# Side-chain recognition between a nanobody and a DUF2442 protein

The target is a bacterial DUF2442 domain-containing protein: MYPSVTKVEPRKNHQLYIEFDNNECGILDVKPYLNFGVFSKLRDEAVFSNVRVSFDTIEWSNGVDLDPHFVYEKCIKCAES

The starting nanobody, numbered sequentially along its chain, is: EVQLVESGGGLVQPGGSLRLSCAASGFTDSYYSMSWVRQAPGKGLEWIGRIYYRGYTKYNPSLKSLVTISRDNSKNTLYLQMNSLRAEDTATYYCARDLGSDYEFADIWGQGTTVTVSS

Predicted structure:
Amino acid sequence: MYPSVTKVEPRKNHQLYIEFDNNECGILDVKPYLNFGVFSKLRDEAVFSNVRVSFDTIEWSNGVDLDPHFVYEKCIKCAES
Amino acid sequence: EVQLVESGGGLVQPGGSLRLSCAASGFTDSYYSMSWVRQAPGKGLEWIGRIYYRGYTKYNPSLKSLVTISRDNSKNTLYLQMNSLRAEDTATYYCARDLGSDYEFADIWGQGTTVTVSS
């Protein structure tokens, strides 16, 4: 079962810093997904920066979100374990 | 390999209701969100809605009052309940494993089940 996102902070180069409720953190690189339909709107840094925790995952103000399990699986985790 | 198989399609009268099922098999990991998408004859794909593993749903606003998506995680089965069906709801209905807010981002698709709404 995937952990819930508890914090998201936008970073440069279409990356997100993410904290999870299992005390893990990581960086999610969104660049690989920017060519898929509505995700292309996130190329605009103002849109990309307007992101929040929504339920168990992240959601941008334009209504775009990512599957919470996908977010956890694709995050490059912090080196602590 | 992961497979999605839709069922429950058929002929239904206008005003009727129908429940479609999507059975998932071969999953090594069943925690992903799932979507329903439809394609009317000669038309493009239309996203219906998405359900997360924990039961939260999002719907196409134009269809929200007509459809309900649910899932039974113990059976790896996704459902689409459709009510007050009209001729324009005639389409092939697909389920898909959903990685985000766009069906172009979905990575696994079923073969579809056909619903025909006609008197």

All structures and binding outcomes here come from computation, not measurement.

1. Mutant: Tyr32Leu; predicted classification: affinity-reducing relative to the starting design, which remains the current lead. In the binder's CDR1 loop, Tyr32 rests against target His69 and Phe70, whereas leucine only grazes target Asp67. The shorter aliphatic chain probably cannot replace a ring lying against two other rings.

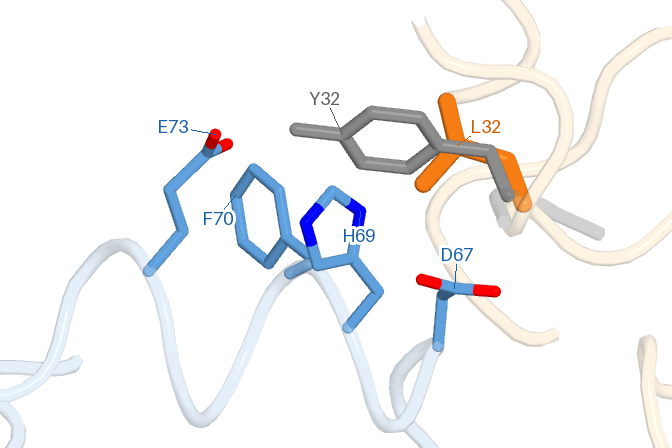
Tyr32Leu, with the old side chain in gray, the new one in orange, and target Asp67, His69, Phe70 and Glu73 in blue. The close-ups each come from a single predicted structure, whose polar contacts are dashed; some don't hold up in repeat predictions, and the text doesn't count them.

2. Predicted effect on affinity, Tyr52Lys: strongly detrimental. This CDR2 tyrosine hydrogen-bonds to target Asp65 and lies against target Pro68. Lysine makes a salt bridge to Asp65 but gives up the proline, which suggests that another charge pair is a poor exchange for the ring's packing.

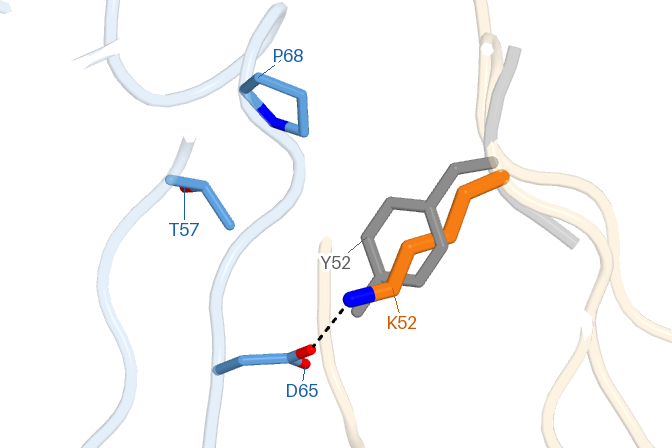
Tyr52Lys beside target Thr57, Asp65 and Pro68.

3. Against the current lead, Ser33His is predicted to leave the nanobody a much poorer binder. Ser33 in CDR1 makes two hydrogen bonds to target Asp67, one from its backbone. The histidine mutant cannot be placed reliably on the target, so crowding by the larger ring is only a plausible explanation.

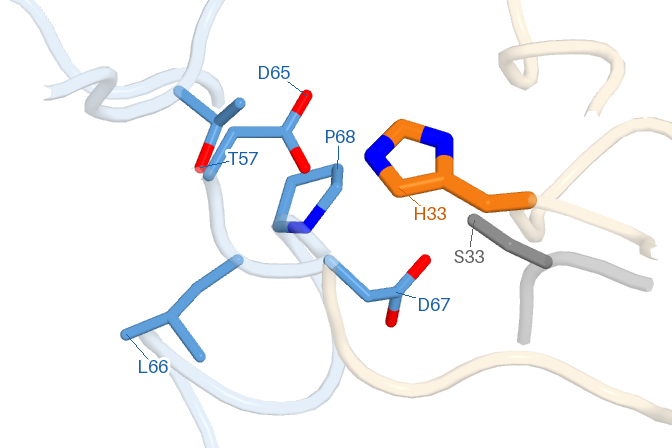
Ser33His with target Thr57, Asp65, Leu66, Asp67 and Pro68.

4. With Ser33Gly, the binder is expected to grip the target about as well, and the lead is unchanged. Glycine loses the side-chain hydrogen bond to target Asp67 but keeps the backbone one, while binder Arg50 moves its salt bridge from target Asp65 to Asp67. The hydroxyl appears dispensable when the residue stays small, perhaps helped by this rearrangement.

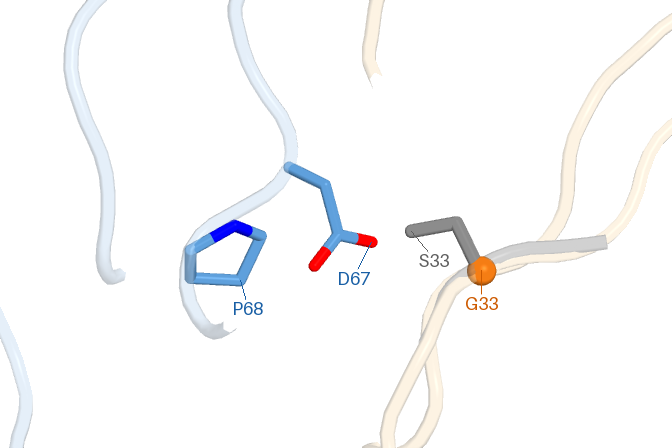
Ser33Gly beside target Asp67 and Pro68.

5. Mutant: Tyr31Asp; predicted classification: affinity-reducing. The CDR1 tyrosine spans target Met1, Tyr2 and His69, which aspartate scarcely reaches. Binder Asp29 also lets go of target His69, and binder Tyr32 of target Phe70, so the ring may help seat the whole loop.

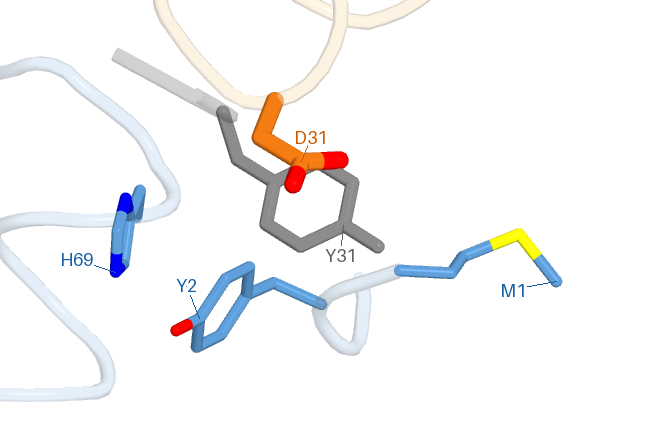
Tyr31Asp with target Met1, Tyr2 and His69.

6. Computed effect on affinity, Lys58Tyr: detrimental. Lys58 in CDR2 forms salt bridges with target Glu59 and Asp65. Tyrosine touches both acids and target Phe55, and hydrogen-bonds to target Ser54 and Glu59. These neutral contacts apparently cannot make up for a positive charge between two carboxylates.

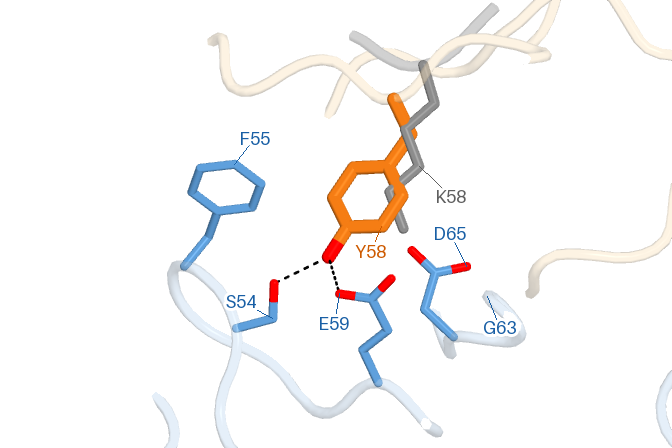
Lys58Tyr among target Ser54, Phe55, Glu59, Gly63 and Asp65.

7. Against the current lead, Asp98Ser is predicted to make a better binder, and this candidate becomes the lead. Either residue at this CDR3 position only brushes target Asp67. Elsewhere, binder Tyr52 gains packing with target Thr57 and binder Lys58 with target Asp65, while binder Arg54 loses packing with target Asp56. Removing a negative charge near an acidic surface may relieve repulsion, though no new bond at position 98 accounts for the gain.

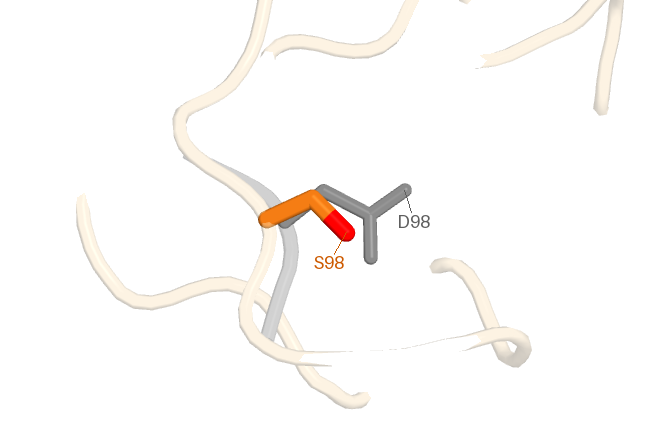
Asp98Ser, with no target residue near enough to be drawn.

8. With Asp29Asn, the binder is modelled to grip far worse than the current lead, which now carries Ser98. Asp29 in CDR1 touches and hydrogen-bonds to target His69. The mutant has no trustworthy placement from which to read contacts, but since asparagine is nearly the same size, the carboxylate itself may be what matters.

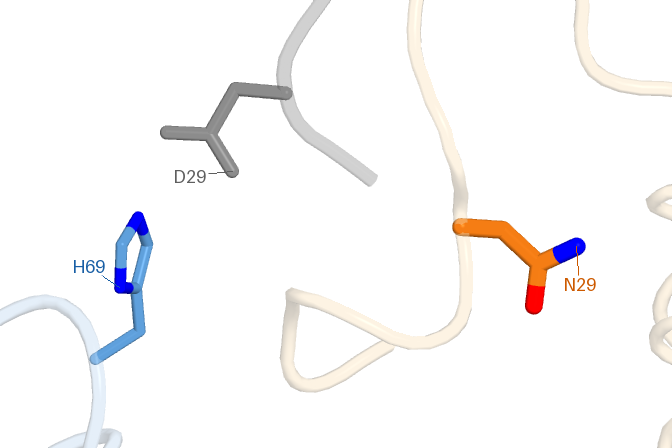
Asp29Asn laid onto the earlier design's pose, with target His69.

9. Mutant: Leu99Lys; predicted classification: affinity-neutral, so leucine stays. Both residues at this CDR3 position make a backbone-to-backbone hydrogen bond with target Asp67 and lean on target Phe70. The bond needs no particular side chain, and lysine's methylene groups probably stand in for leucine.

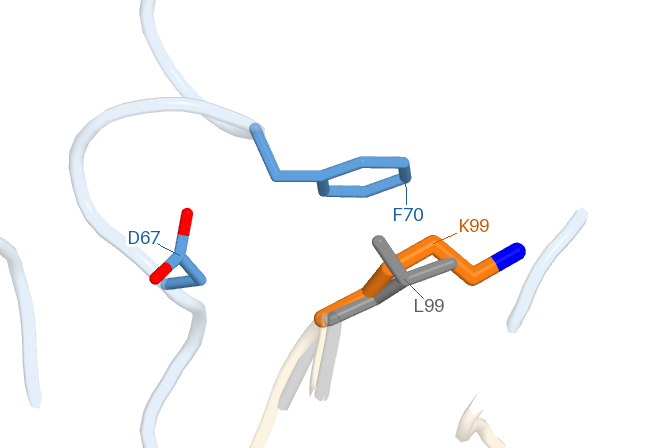
Leu99Lys beside target Asp67 and Phe70.

10. Predicted effect on affinity, Tyr32Asp: strongly detrimental. Packing against target His69 and Phe70 gives way to glancing contacts with target Tyr2, Asp67 and His69, and binder Asp29 loses its hold on that histidine. Like leucine, aspartate removes the ring. Its charge, near target Asp67, may explain the heavier penalty.

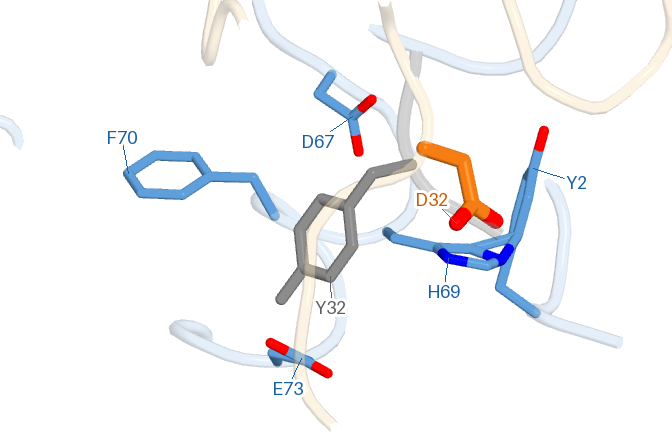
Tyr32Asp with target Tyr2, Asp67, His69, Phe70 and Glu73.

11. Against the current lead, Ala106Met is predicted to give a better binder, and it is carried forward with Asp98Ser. Neither alanine nor methionine at this CDR3 position makes lasting contact with the target. However, binder Ser33 now sits against target Asp67, and binder Glu104 against target Phe36. The benefit is probably indirect, perhaps through the shape of the loop.

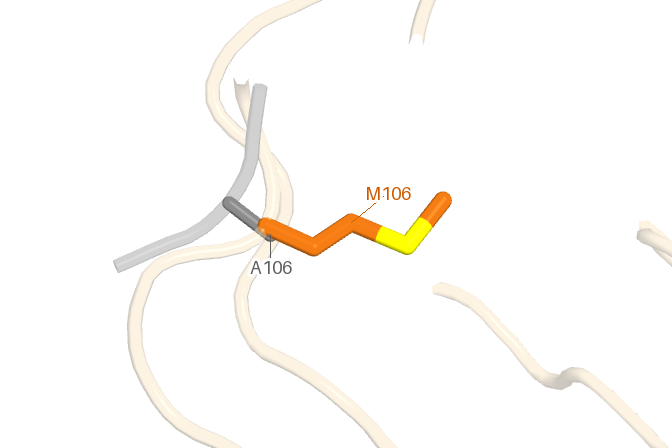
Ala106Met, with no target residue close enough to appear.

12. With Ser33Asn, the binder is expected to grip the target far worse. Asparagine still hydrogen-bonds to target Asp67, but the backbone bond and packing there disappear, and binder Asp29, Tyr32 and Lys58 each lose a packing contact. Taken with histidine and glycine, this suggests that only a small residue lets the backbone approach closely.

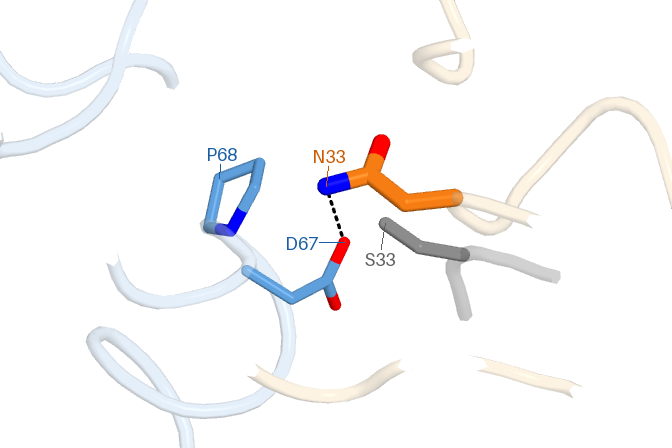
Ser33Asn beside target Asp67 and Pro68.

13. Mutant: Leu99Tyr; predicted classification: affinity-neutral, and the lead stands. Tyrosine preserves the backbone bond with target Asp67 and the contact with target Phe70. Binder Lys58 gains a hydrogen bond to the backbone of target Gly63, while binder Glu104 loses one to target Gly37. As with lysine, a quite different side chain seems able to supply the necessary nonpolar surface.

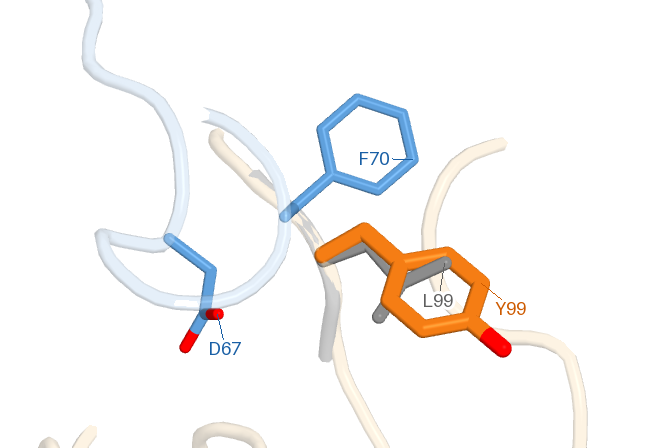
Leu99Tyr with target Asp67 and Phe70.

14. Computed effect on affinity, Asp29Ser: strongly detrimental. Serine gives up the hydrogen bond and packing with target His69 and finds no stable partner, while binder Tyr31, Tyr32 and Ser33 each lose a contact. Since both neutral replacements fare badly, the attraction between carboxylate and histidine may anchor CDR1.

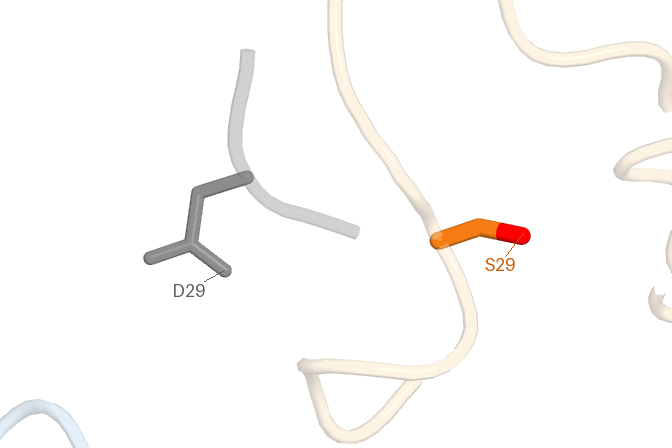
Asp29Ser, with the old binder laid onto the new pose and no target residue near enough to be drawn.

15. Against the current lead, Tyr53Met is predicted to leave a much poorer binder. The CDR2 tyrosine covers target Met1 and Tyr2, whereas methionine contacts target Tyr2 and Pro68. Binder Tyr31 also loses target Met1, and binder Asp29 loses target His69. A broad, rigid ring may hold the target's N-terminus in a way that a flexible chain cannot.

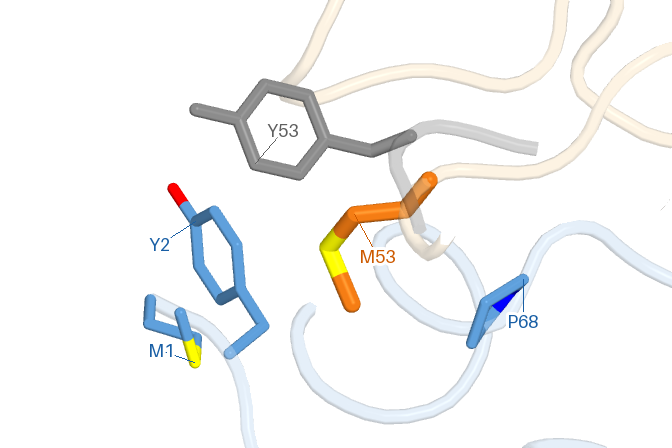
Tyr53Met beside target Met1, Tyr2 and Pro68.

16. With Phe105Ser, the modelled grip on the target is far worse. Phe105 in CDR3 nestles among target Tyr33, Phe36, Phe39, Leu66 and Phe70, and serine keeps none of these contacts. A small polar group presumably leaves this hydrophobic pocket unfilled.

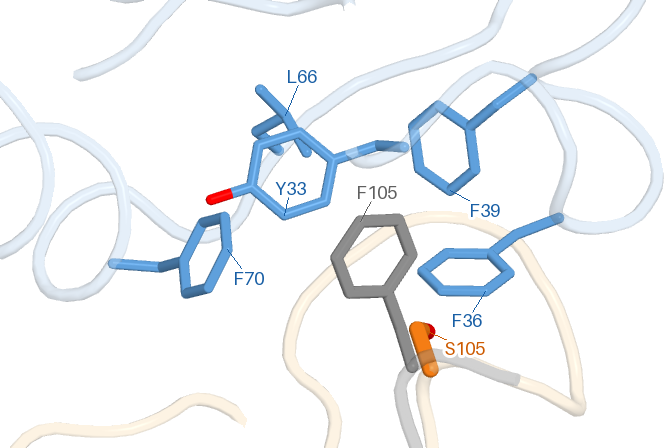
Phe105Ser with target Tyr33, Phe36, Phe39, Leu66 and Phe70.

17. Mutant: Ser101Ile; predicted classification: affinity-reducing. At this CDR3 position, isoleucine retains the packing with target Val64 and the backbone pairing with target Asp65. It lacks the hydroxyl through which serine also bonds to the backbone and side chain of that aspartate, the likely source of the loss.

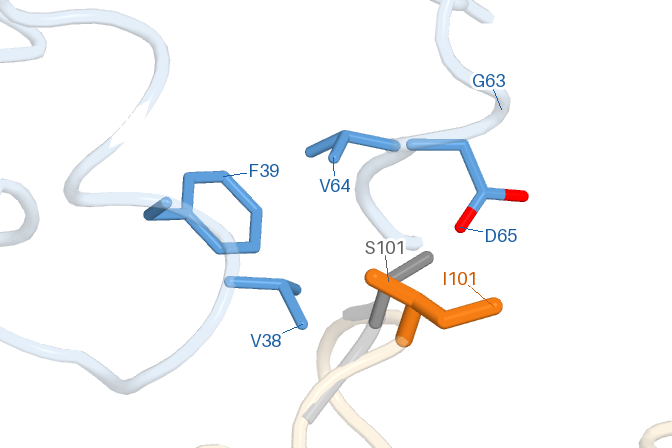
Ser101Ile among target Val38, Phe39, Gly63, Val64 and Asp65.

18. Predicted effect on affinity, Phe105Val: detrimental. Valine still reaches target Phe36 and Phe39, but not target Tyr33, Leu66 or Phe70. The penalty is milder than with serine, consistent with a pocket that rewards nonpolar bulk and is now only partly filled.

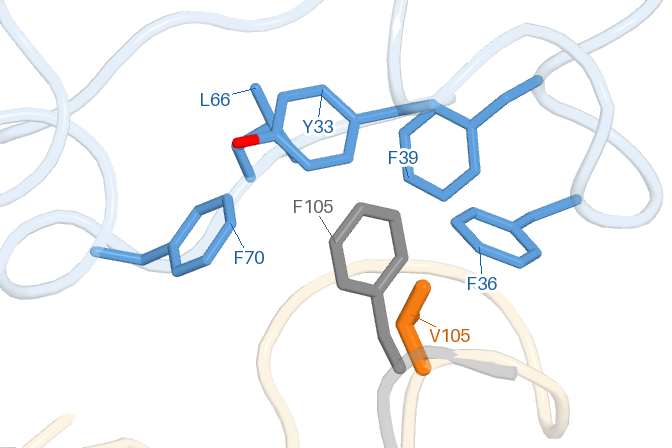
Phe105Val with target Tyr33, Phe36, Phe39, Leu66 and Phe70.

19. Against the current lead, Tyr31Phe is predicted to leave binding essentially unchanged, and it is not adopted. Phenylalanine keeps the contacts with target Met1, Tyr2 and His69. Together with the aspartate candidate, this suggests that the ring does the work and the hydroxyl adds little.

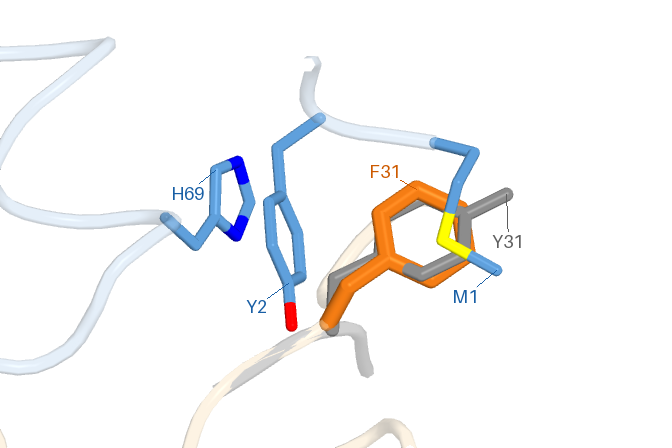
Tyr31Phe beside target Met1, Tyr2 and His69.

The best design overall is Asp98Ser + Ala106Met, which has a confidently modelled interface and is predicted to bind far better than the starting nanobody. Its sequence is: EVQLVESGGGLVQPGGSLRLSCAASGFTDSYYSMSWVRQAPGKGLEWIGRIYYRGYTKYNPSLKSLVTISRDNSKNTLYLQMNSLRAEDTATYYCARSLGSDYEFMDIWGQGTTVTVSS

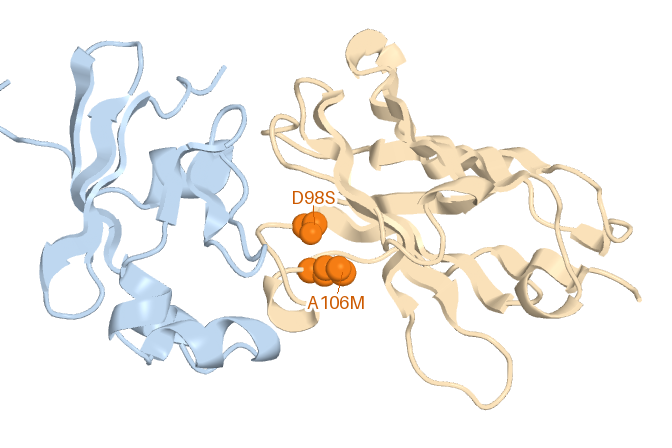
The final complex, with the target in pale blue, the binder in pale orange, and the side chains from Asp98Ser + Ala106Met as orange spheres.

The predictions favor a binder that meets the target's nonpolar surfaces with aromatic rings. Binder Phe105 fills the hydrophobic pocket, Tyr32 covers target His69 and Phe70, and binder Tyr52 lies against target Pro68. The target's N-terminus is held by binder Tyr53 and by either tyrosine or phenylalanine at position 31. Among polar contacts, they favor binder Asp29 opposite target His69, a positive charge at binder position 58 between target Glu59 and Asp65, and the hydroxyl of binder Ser101 beside target Asp65.

Elsewhere on the binder, they favor serine or glycine at 33, serine over aspartate at 98, and methionine over alanine at 106, while position 99 accepts leucine, lysine or tyrosine. They argue against enlarging residue 33, neutralizing Asp29 or Lys58, placing an acid at 31 or 32, or trading the interface rings at 31, 32, 52, 53 and 105 for small or flexible side chains.